# Fitting a nanobody to a DUF6922 protein

How can one binder satisfy both oily side chains, which favor burial, and charged groups, which resist losing their water? A largely helical site on a bacterial DUF6922 domain-containing protein poses this problem to a nanobody.

Target: MQSNLPKNLNKYFWDTNISNLSLEKNSTYIIERLLELGDLNELEWLNKNYSKEQISKILQSSRRISPKTGNFFSIYYGIPKESLVCMKKHSI

Starting nanobody: EVQLVESGGGLVQAGGSLRLSCAASGSISSNNVMGWYRQAPGKQRVVVASITSSGSTVYSNSVKGRFTISRDNAKNTVYLQMNSLKPEDTAVYYCWLYTSEKRIYWGQGTQVTVSS

The two are predicted to dock like this:
Amino acid sequence: MQSNLPKNLNKYFWDTNISNLSLEKNSTYIIERLLELGDLNELEWLNKNYSKEQISKILQSSRRISPKTGNFFSIYYGIPKESLVCMKKHSI
Amino acid sequence: EVQLVESGGGLVQAGGSLRLSCAASGSISSNNVMGWYRQAPGKQRVVVASITSSGSTVYSNSVKGRFTISRDNAKNTVYLQMNSLKPEDTAVYYCWLYTSEKRIYWGQGTQVTVSS
Repeated sequence: MQSNLPKNLNKYFWDTNISNLSLEKNSTYIIERLLELGDLNELEWLNKNYSKEQISKILQSSRRISPKTGNFFSIYYGIPKESLVCMKKHSI
Repeated sequence: EVQLVESGGGLVQAGGSLRLSCAASGSISSNNVMGWYRQAPGKQRVVVASITSSGSTVYSNSVKGRFTISRDNAKNTVYLQMNSLKPEDTAVYYCWLYTSEKRIYWGQGTQVTVSS
């Protein structure tokens, strides 16, 4: 189990020292940031370090994820789009 | 530009198997996600499975253990092996491709019909 983020992720976490982040304690922050800003390499990392259930729960409750990001990951993880907070206010 | 062509659908008896293929052509970055969803007439689409270019997979609970997604990166082709088919699996199966540029491409679909 990795306790620290890989250094190549520094560019996604400009507002903190990445070595101070805990995968367990900072999971919401890490998941939200990488879903929104990461590419497919970061998606692979997320899937190896967090469960589908953990990621899906964040997708459903987060107000920091854009509708575009929510749309893709609802398809990828098999979650109804209507259950995502980020899509409810922008679904017209 | 990017085109997705599904094949392998058809009619099969319950308990049978089918293998779907979807070939992607055009200008496609090597890092992508391919997957399947299905839709029966008058019903909402149901996500089936996805696979990244590195081989990580996600399955819906309704197909886990019965369906297997795989891919051939050299051919940009994704496969769906469907075993132990049920009448409830009857649907049009659509292939999709998600690129590193955050674009989604959709296939035209292939019909799968499972008779009881």

All structures and binding effects here are modeled estimates, untested by experiment. Numbering is sequential along each chain, not by antibody convention. Every swap is in the binder, and each mutant is compared with the parent, the best design so far.

## The loops facing target Leu40 and Tyr76

Q: Val33 in CDR1 packs against target Leu40 and Tyr76, and Lys102 in CDR3 hydrogen-bonds to the target's Glu36 backbone. Is V33L with K102R neutral for predicted binding?

A: Yes, roughly, and the parent stays. Both swaps preserve chemical character, but the mutant's placement is too uncertain to show whether the contacts survive.

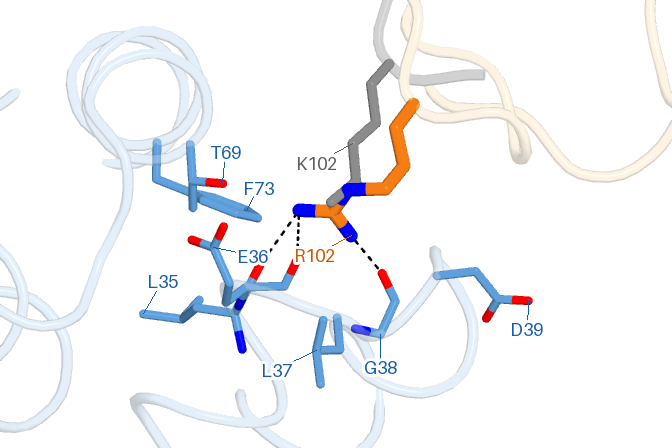
K102R near target Glu36 and Thr69, with the old side chain gray, the new one orange and target residues blue. Each close-up shows one of several predicted models, with close polar atoms joined by dashes; some don't hold up in repeat predictions, and the text doesn't count them.

Q: Val58 in CDR2 rests on target Tyr76. True or false: V58N boosts predicted affinity.

A: False; it stays about level. Asn58 only grazes Tyr76, and binder Val33, Val47 and Ser50 lose some packing. Lys102 gains a hydrogen bond to the target's Leu35 backbone, perhaps compensating.

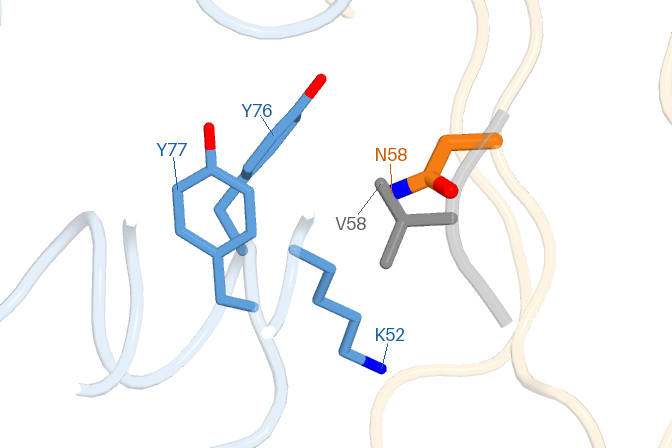
V58N beside target Lys52, Tyr76 and Tyr77.

Q: Gly55 in CDR2 brushes target Glu44, while Tyr98 in CDR3 packs against target Leu40 and Phe72. What is the modeled net effect of G55R with Y98H?

A: A loss, with no reliable pose. Histidine may be too polar for these oily neighbors, or the loop may need glycine's flexibility.

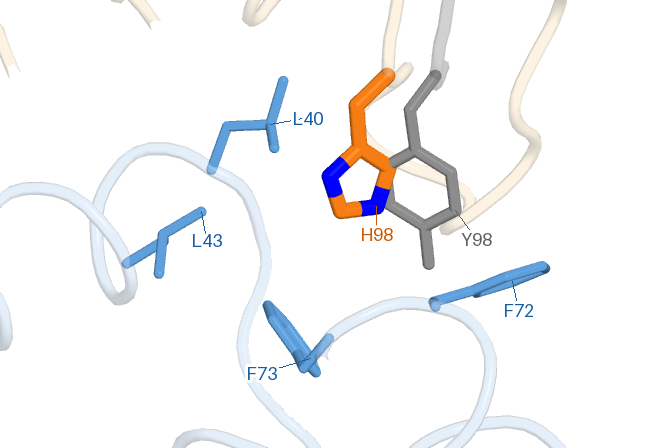
Y98H near target Leu40, Leu43, Phe72 and Phe73.

## CDR2 and target Glu44

Q: Ser54 hydrogen-bonds to target Glu44, and Val58 contacts target Tyr76. Is S54D with V58A predicted to be neutral?

A: No, it is detrimental, and the binding geometry is unresolved. Aspartate would replace a hydrogen-bond donor with a charge that repels Glu44, though alanine's smaller surface could also contribute.

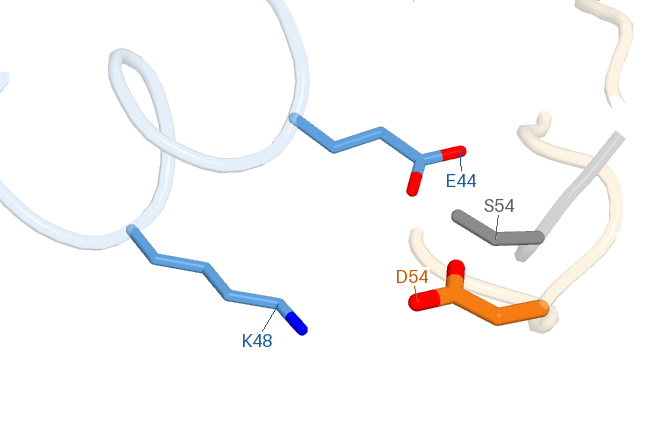
S54D beside target Glu44 and Lys48.

Q: Ser56 also hydrogen-bonds to target Glu44, and Tyr59 in CDR2 skims target Lys52. True or false: S56G with Y59P raises computed affinity.

A: False; it changes little. Gly56 hardly reaches Glu44 and Pro59 has no lasting target contact, so the serine's bond appears dispensable.

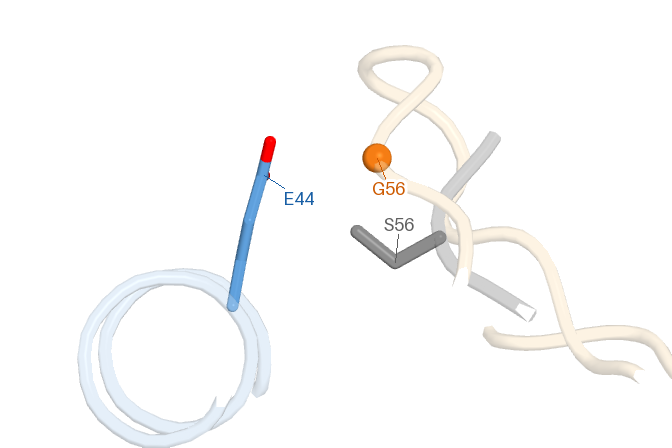
S56G beside target Glu44.

Q: Thr52 in CDR2 packs against target Glu44 and hydrogen-bonds to it. What does T52N do to predicted binding?

A: It weakens it, and no dependable pose emerges. Asparagine can also donate hydrogen bonds, so its different shape may be the difficulty.

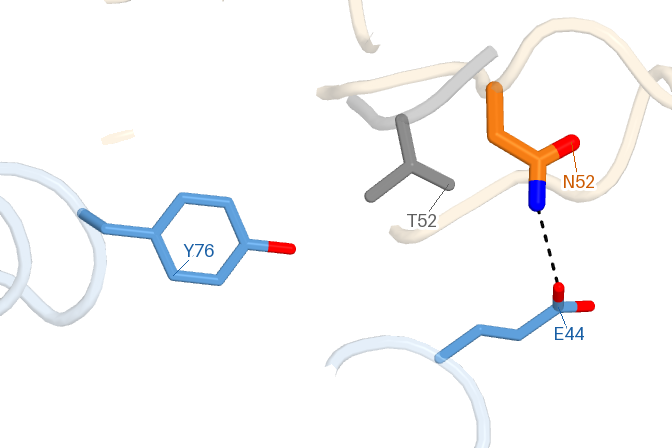
T52N near target Glu44 and Tyr76.

Q: Val33 contacts target Leu40 and Tyr76, and Ser56 bonds to target Glu44. Is V33I with S56F neutral for modeled binding?

A: No, it is beneficial, and this mutant becomes the parent. Ile33 keeps valine's partners, while Phe56 lies against target Glu44, Asn47 and Lys48. Binder Thr52 loses its bond and packing with Glu44. Added nonpolar surface plausibly outweighs the lost bonds, but neither swap earns sole credit.

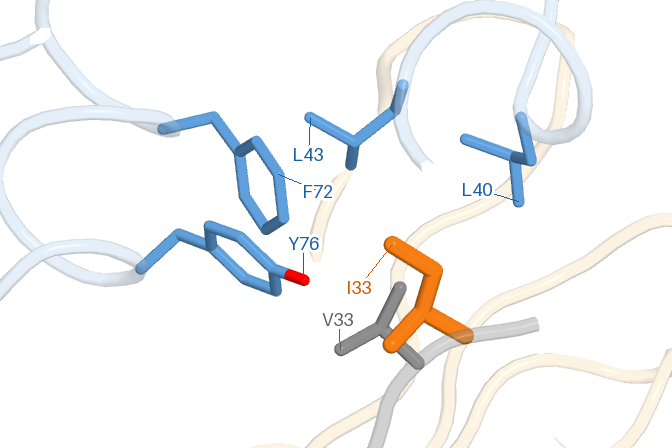
V33I among target Leu40, Leu43, Phe72 and Tyr76.

## The hydrophobic patch and its edges

Q: Ser50 in CDR2 now just grazes target Tyr76, and Lys102 bonds to the target's Glu36 backbone. True or false: S50R with K102R strengthens predicted binding.

A: False; it weakens, and the pose is uncertain. K102R appeared earlier in a neutral pair, so suspicion leans toward Arg50, a bulky charge beside the oily patch.

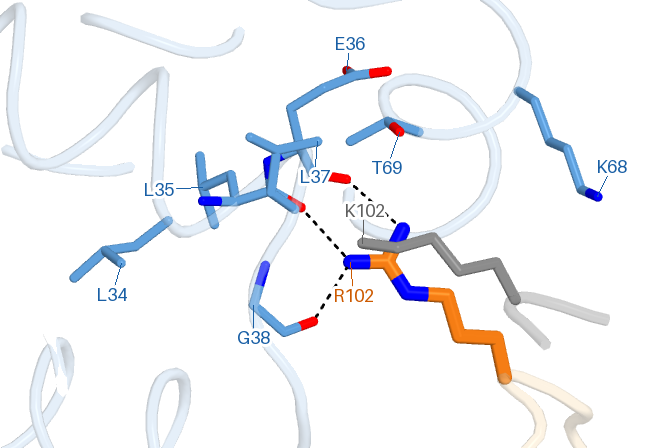
K102R near target Leu35, Glu36, Lys68 and Thr69.

Q: Asn31 in CDR1 packs against target Leu40, and Thr52 has only marginal contact with target Glu44. What net effect is computed for N31Y with T52S?

A: A large loss, with no trustworthy pose. The ring may crowd the interface, although the threonine's missing methyl group could matter too.

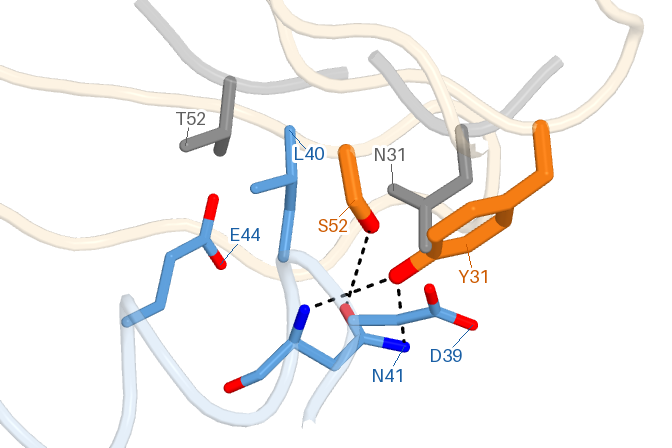
N31Y and T52S with target Asp39, Leu40, Asn41 and Glu44.

Q: Asn31 still sits against target Leu40. Is N31F alone expected to be neutral?

A: No, it is strongly detrimental, again without a settled pose. An aromatic swap here is sufficient for a large loss, suggesting that this edge, beside target Asp39 and Asn41, suits something small and polar.

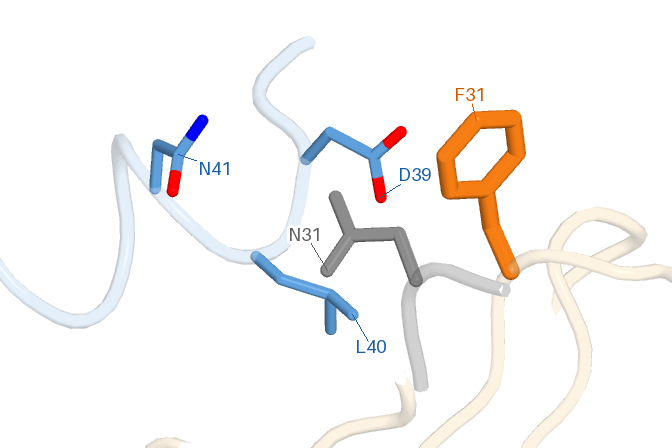
N31F beside target Asp39, Leu40 and Asn41.

Q: Tyr98 leans on target Leu40 and Phe72. True or false: Y98M boosts predicted affinity.

A: True, by a wide margin, giving a new parent. Met98 packs against target Phe72, Ile75 and Tyr76. Binder Trp96 leaves Phe72, but framework Tyr37 now packs against Ile75 and hydrogen-bonds to its backbone, and binder Ser100 meets target Leu40. A flexible, nonpolar chain probably fits this patch better than a rigid ring, letting its neighbors settle in.

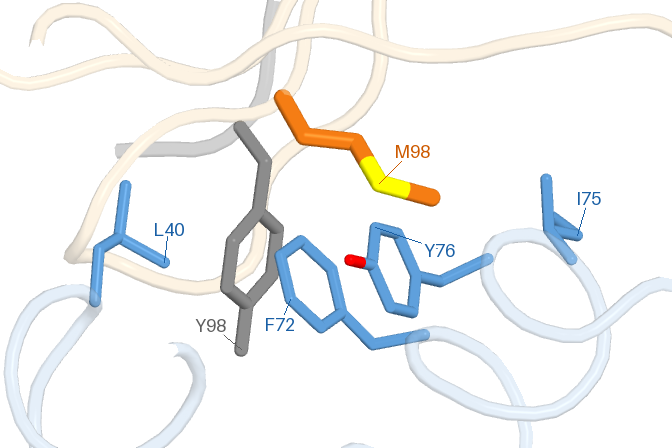
Y98M among target Leu40, Phe72, Ile75 and Tyr76.

Q: Val58 now scarcely meets target Tyr76, and Ser100 in CDR3 packs against target Leu40. What is the modeled net effect of V58F with S100N?

A: A gain, and both swaps join the parent. Phe58 reaches target Asn47, Lys52, Tyr76 and Tyr77. Asn100 packs against target Asp39 and Leu40 and hydrogen-bonds to the Leu40 backbone. Binder Asn31 trades Leu40 packing for a bond to target Asn41, while Phe56 keeps only Asn47. Both the broader packing and the backbone bond may help.

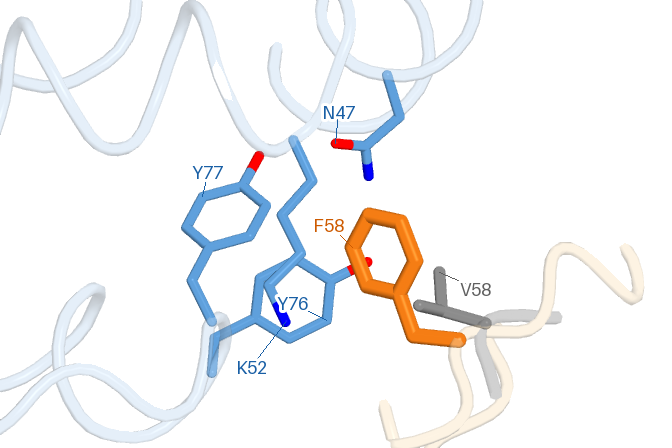
V58F among target Asn47, Lys52, Tyr76 and Tyr77.

## CDR3 and the flanking contacts

Q: Phe56 rests on target Asn47, and Ile104 in CDR3 on target Phe72 and Ile75. Is F56G with I104N neutral for predicted binding?

A: No, it is very detrimental. Gly56 merely brushes target Glu44, and Asn104 hardly touches isoleucine's partners. Binder Trp96 gains target Tyr76, but Glu101 loses its backbone bond to target Lys68, and Lys102 its packing on target Thr69. Glycine was tolerated at 56 before, which casts suspicion on Asn104, though it replaced serine then.

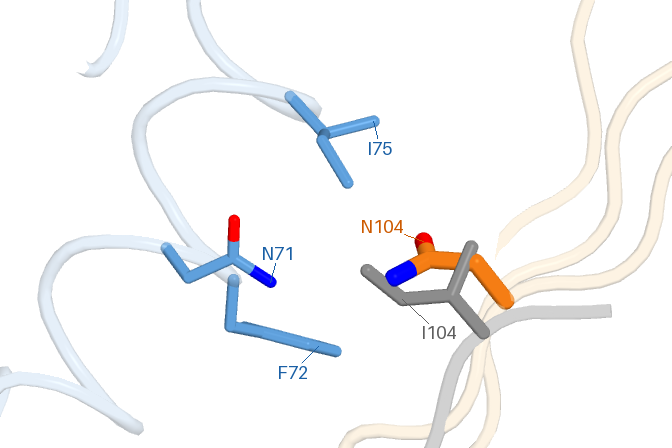
I104N beside target Asn71, Phe72 and Ile75.

Q: Asn100 contacts target Asp39 and bonds to the Leu40 backbone. Lys102 now hydrogen-bonds to target Thr69 and the Leu35 and Glu36 backbone, and packs against Thr69, Phe72 and Phe73. True or false: N100L with K102M improves computed affinity.

A: False; it falls sharply. Leu100 retains only Leu40 packing, and Met102 lies against target Lys68 and Phe72. Neither side chain can supply the old hydrogen bonds, and binder Asn31 also loses its bond to target Asn41. Extra hydrophobicity seems a poor exchange here.

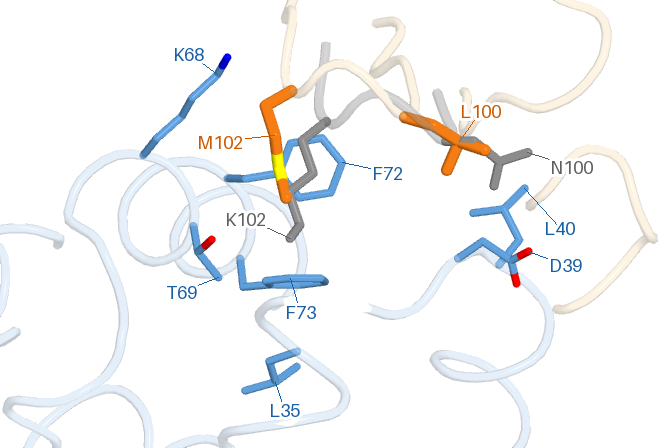
N100L and K102M with target Asp39, Leu40, Lys68, Thr69 and Phe72.

Q: Ile33 packs against target Leu40 and Tyr76, and Asn100 engages target Asp39 and Leu40. What net effect is predicted for reverting both, with I33V and N100S?

A: A loss. Val33 keeps the same partners, whereas Ser100 only skims Asp39 and Leu40. The missing backbone bond is the likelier cause, although the swaps are not separated.

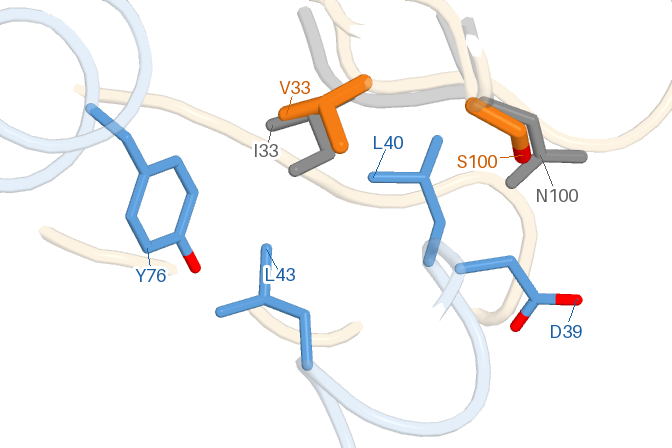
I33V and N100S with target Asp39, Leu40, Leu43 and Tyr76.

Q: Lys102 reaches past target Phe72 and Phe73 to bond with Leu35, Glu36 and Thr69. Is K102T neutral for modeled binding?

A: No, it is detrimental. Thr102 bonds to target Lys68 and packs against it and Phe72, but lysine's hydrogen bonds disappear, as does binder Glu101's bond to Lys68. Threonine is probably too short, and methionine lacks a donor, so this position seems to need both reach and a polar tip.

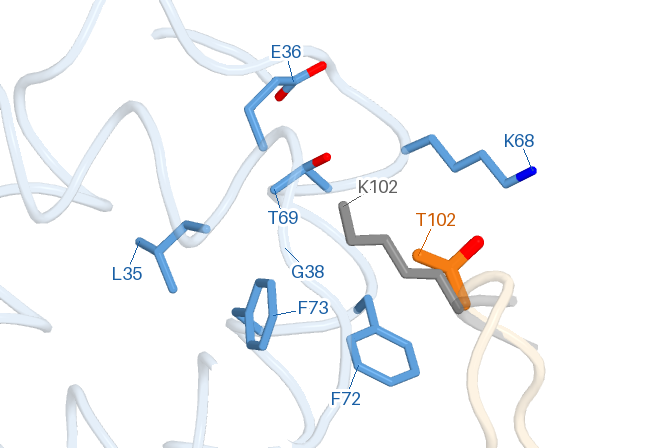
K102T near target Leu35, Glu36, Lys68, Thr69 and Phe72.

Q: Phe58 contacts target Asn47, Lys52, Tyr76 and Tyr77, and Ile104 contacts target Phe72 and Ile75. True or false: F58N with I104F raises predicted affinity.

A: False; it drops steeply. Asn58 only grazes Tyr76, and Phe104 keeps just Ile75. Binder Trp106 loses Ile75, and Glu101 its bond to target Lys68. Asparagine was a neutral substitute for valine at 58, but phenylalanine has more packing to lose; the ring at 104 may also displace CDR3.

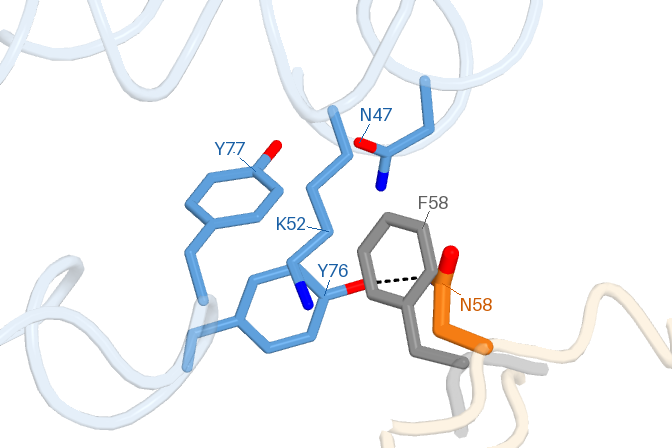
F58N near target Asn47, Lys52, Tyr76 and Tyr77.

## What the target asks of a binder

The best design carries V33I, S56F, V58F, Y98M and S100N. It has a confidently modeled interface and is predicted to bind far better than the start.

Final nanobody: EVQLVESGGGLVQAGGSLRLSCAASGSISSNNIMGWYRQAPGKQRVVVASITSSGFTFYSNSVKGRFTISRDNAKNTVYLQMNSLKPEDTAVYYCWLMTNEKRIYWGQGTQVTVSS

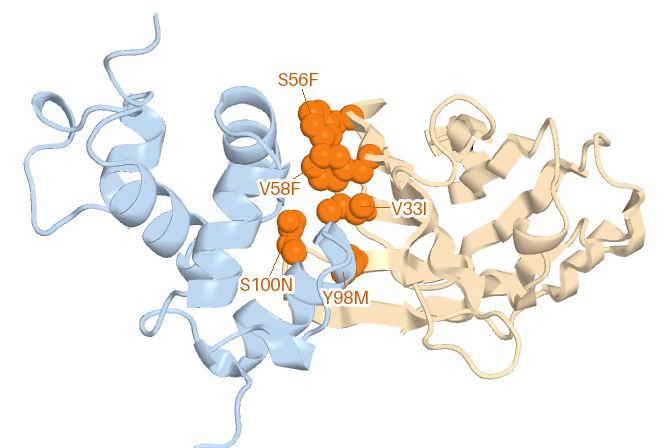
The final complex, with the target pale blue, the binder pale orange and side chains that differ from the start as orange spheres.

The predictions favor aliphatic side chains at binder positions 33, 98 and 104 over target Leu40, Phe72, Ile75 and Tyr76, supported by framework Tyr37 and Trp106. Methionine at 98 has the clearest individual evidence. Phenylalanines at 56 and 58 appear to extend the packing toward target Asn47 and Tyr77, though each is tested only in pairs.

At the rim, the predictions favor hydrogen bonds: binder Asn31 to target Asn41, Ser54 to Glu44, Asn100 to the Leu40 backbone, and Lys102 to Thr69 and the Leu35 and Glu36 backbone. They argue against aromatic rings at 31, asparagine at 52 and threonine at 102. Paired swaps also caution against an acid facing target Glu44, arginine at 50, polar or aromatic replacements at 104, and purely nonpolar side chains at 100 and 102.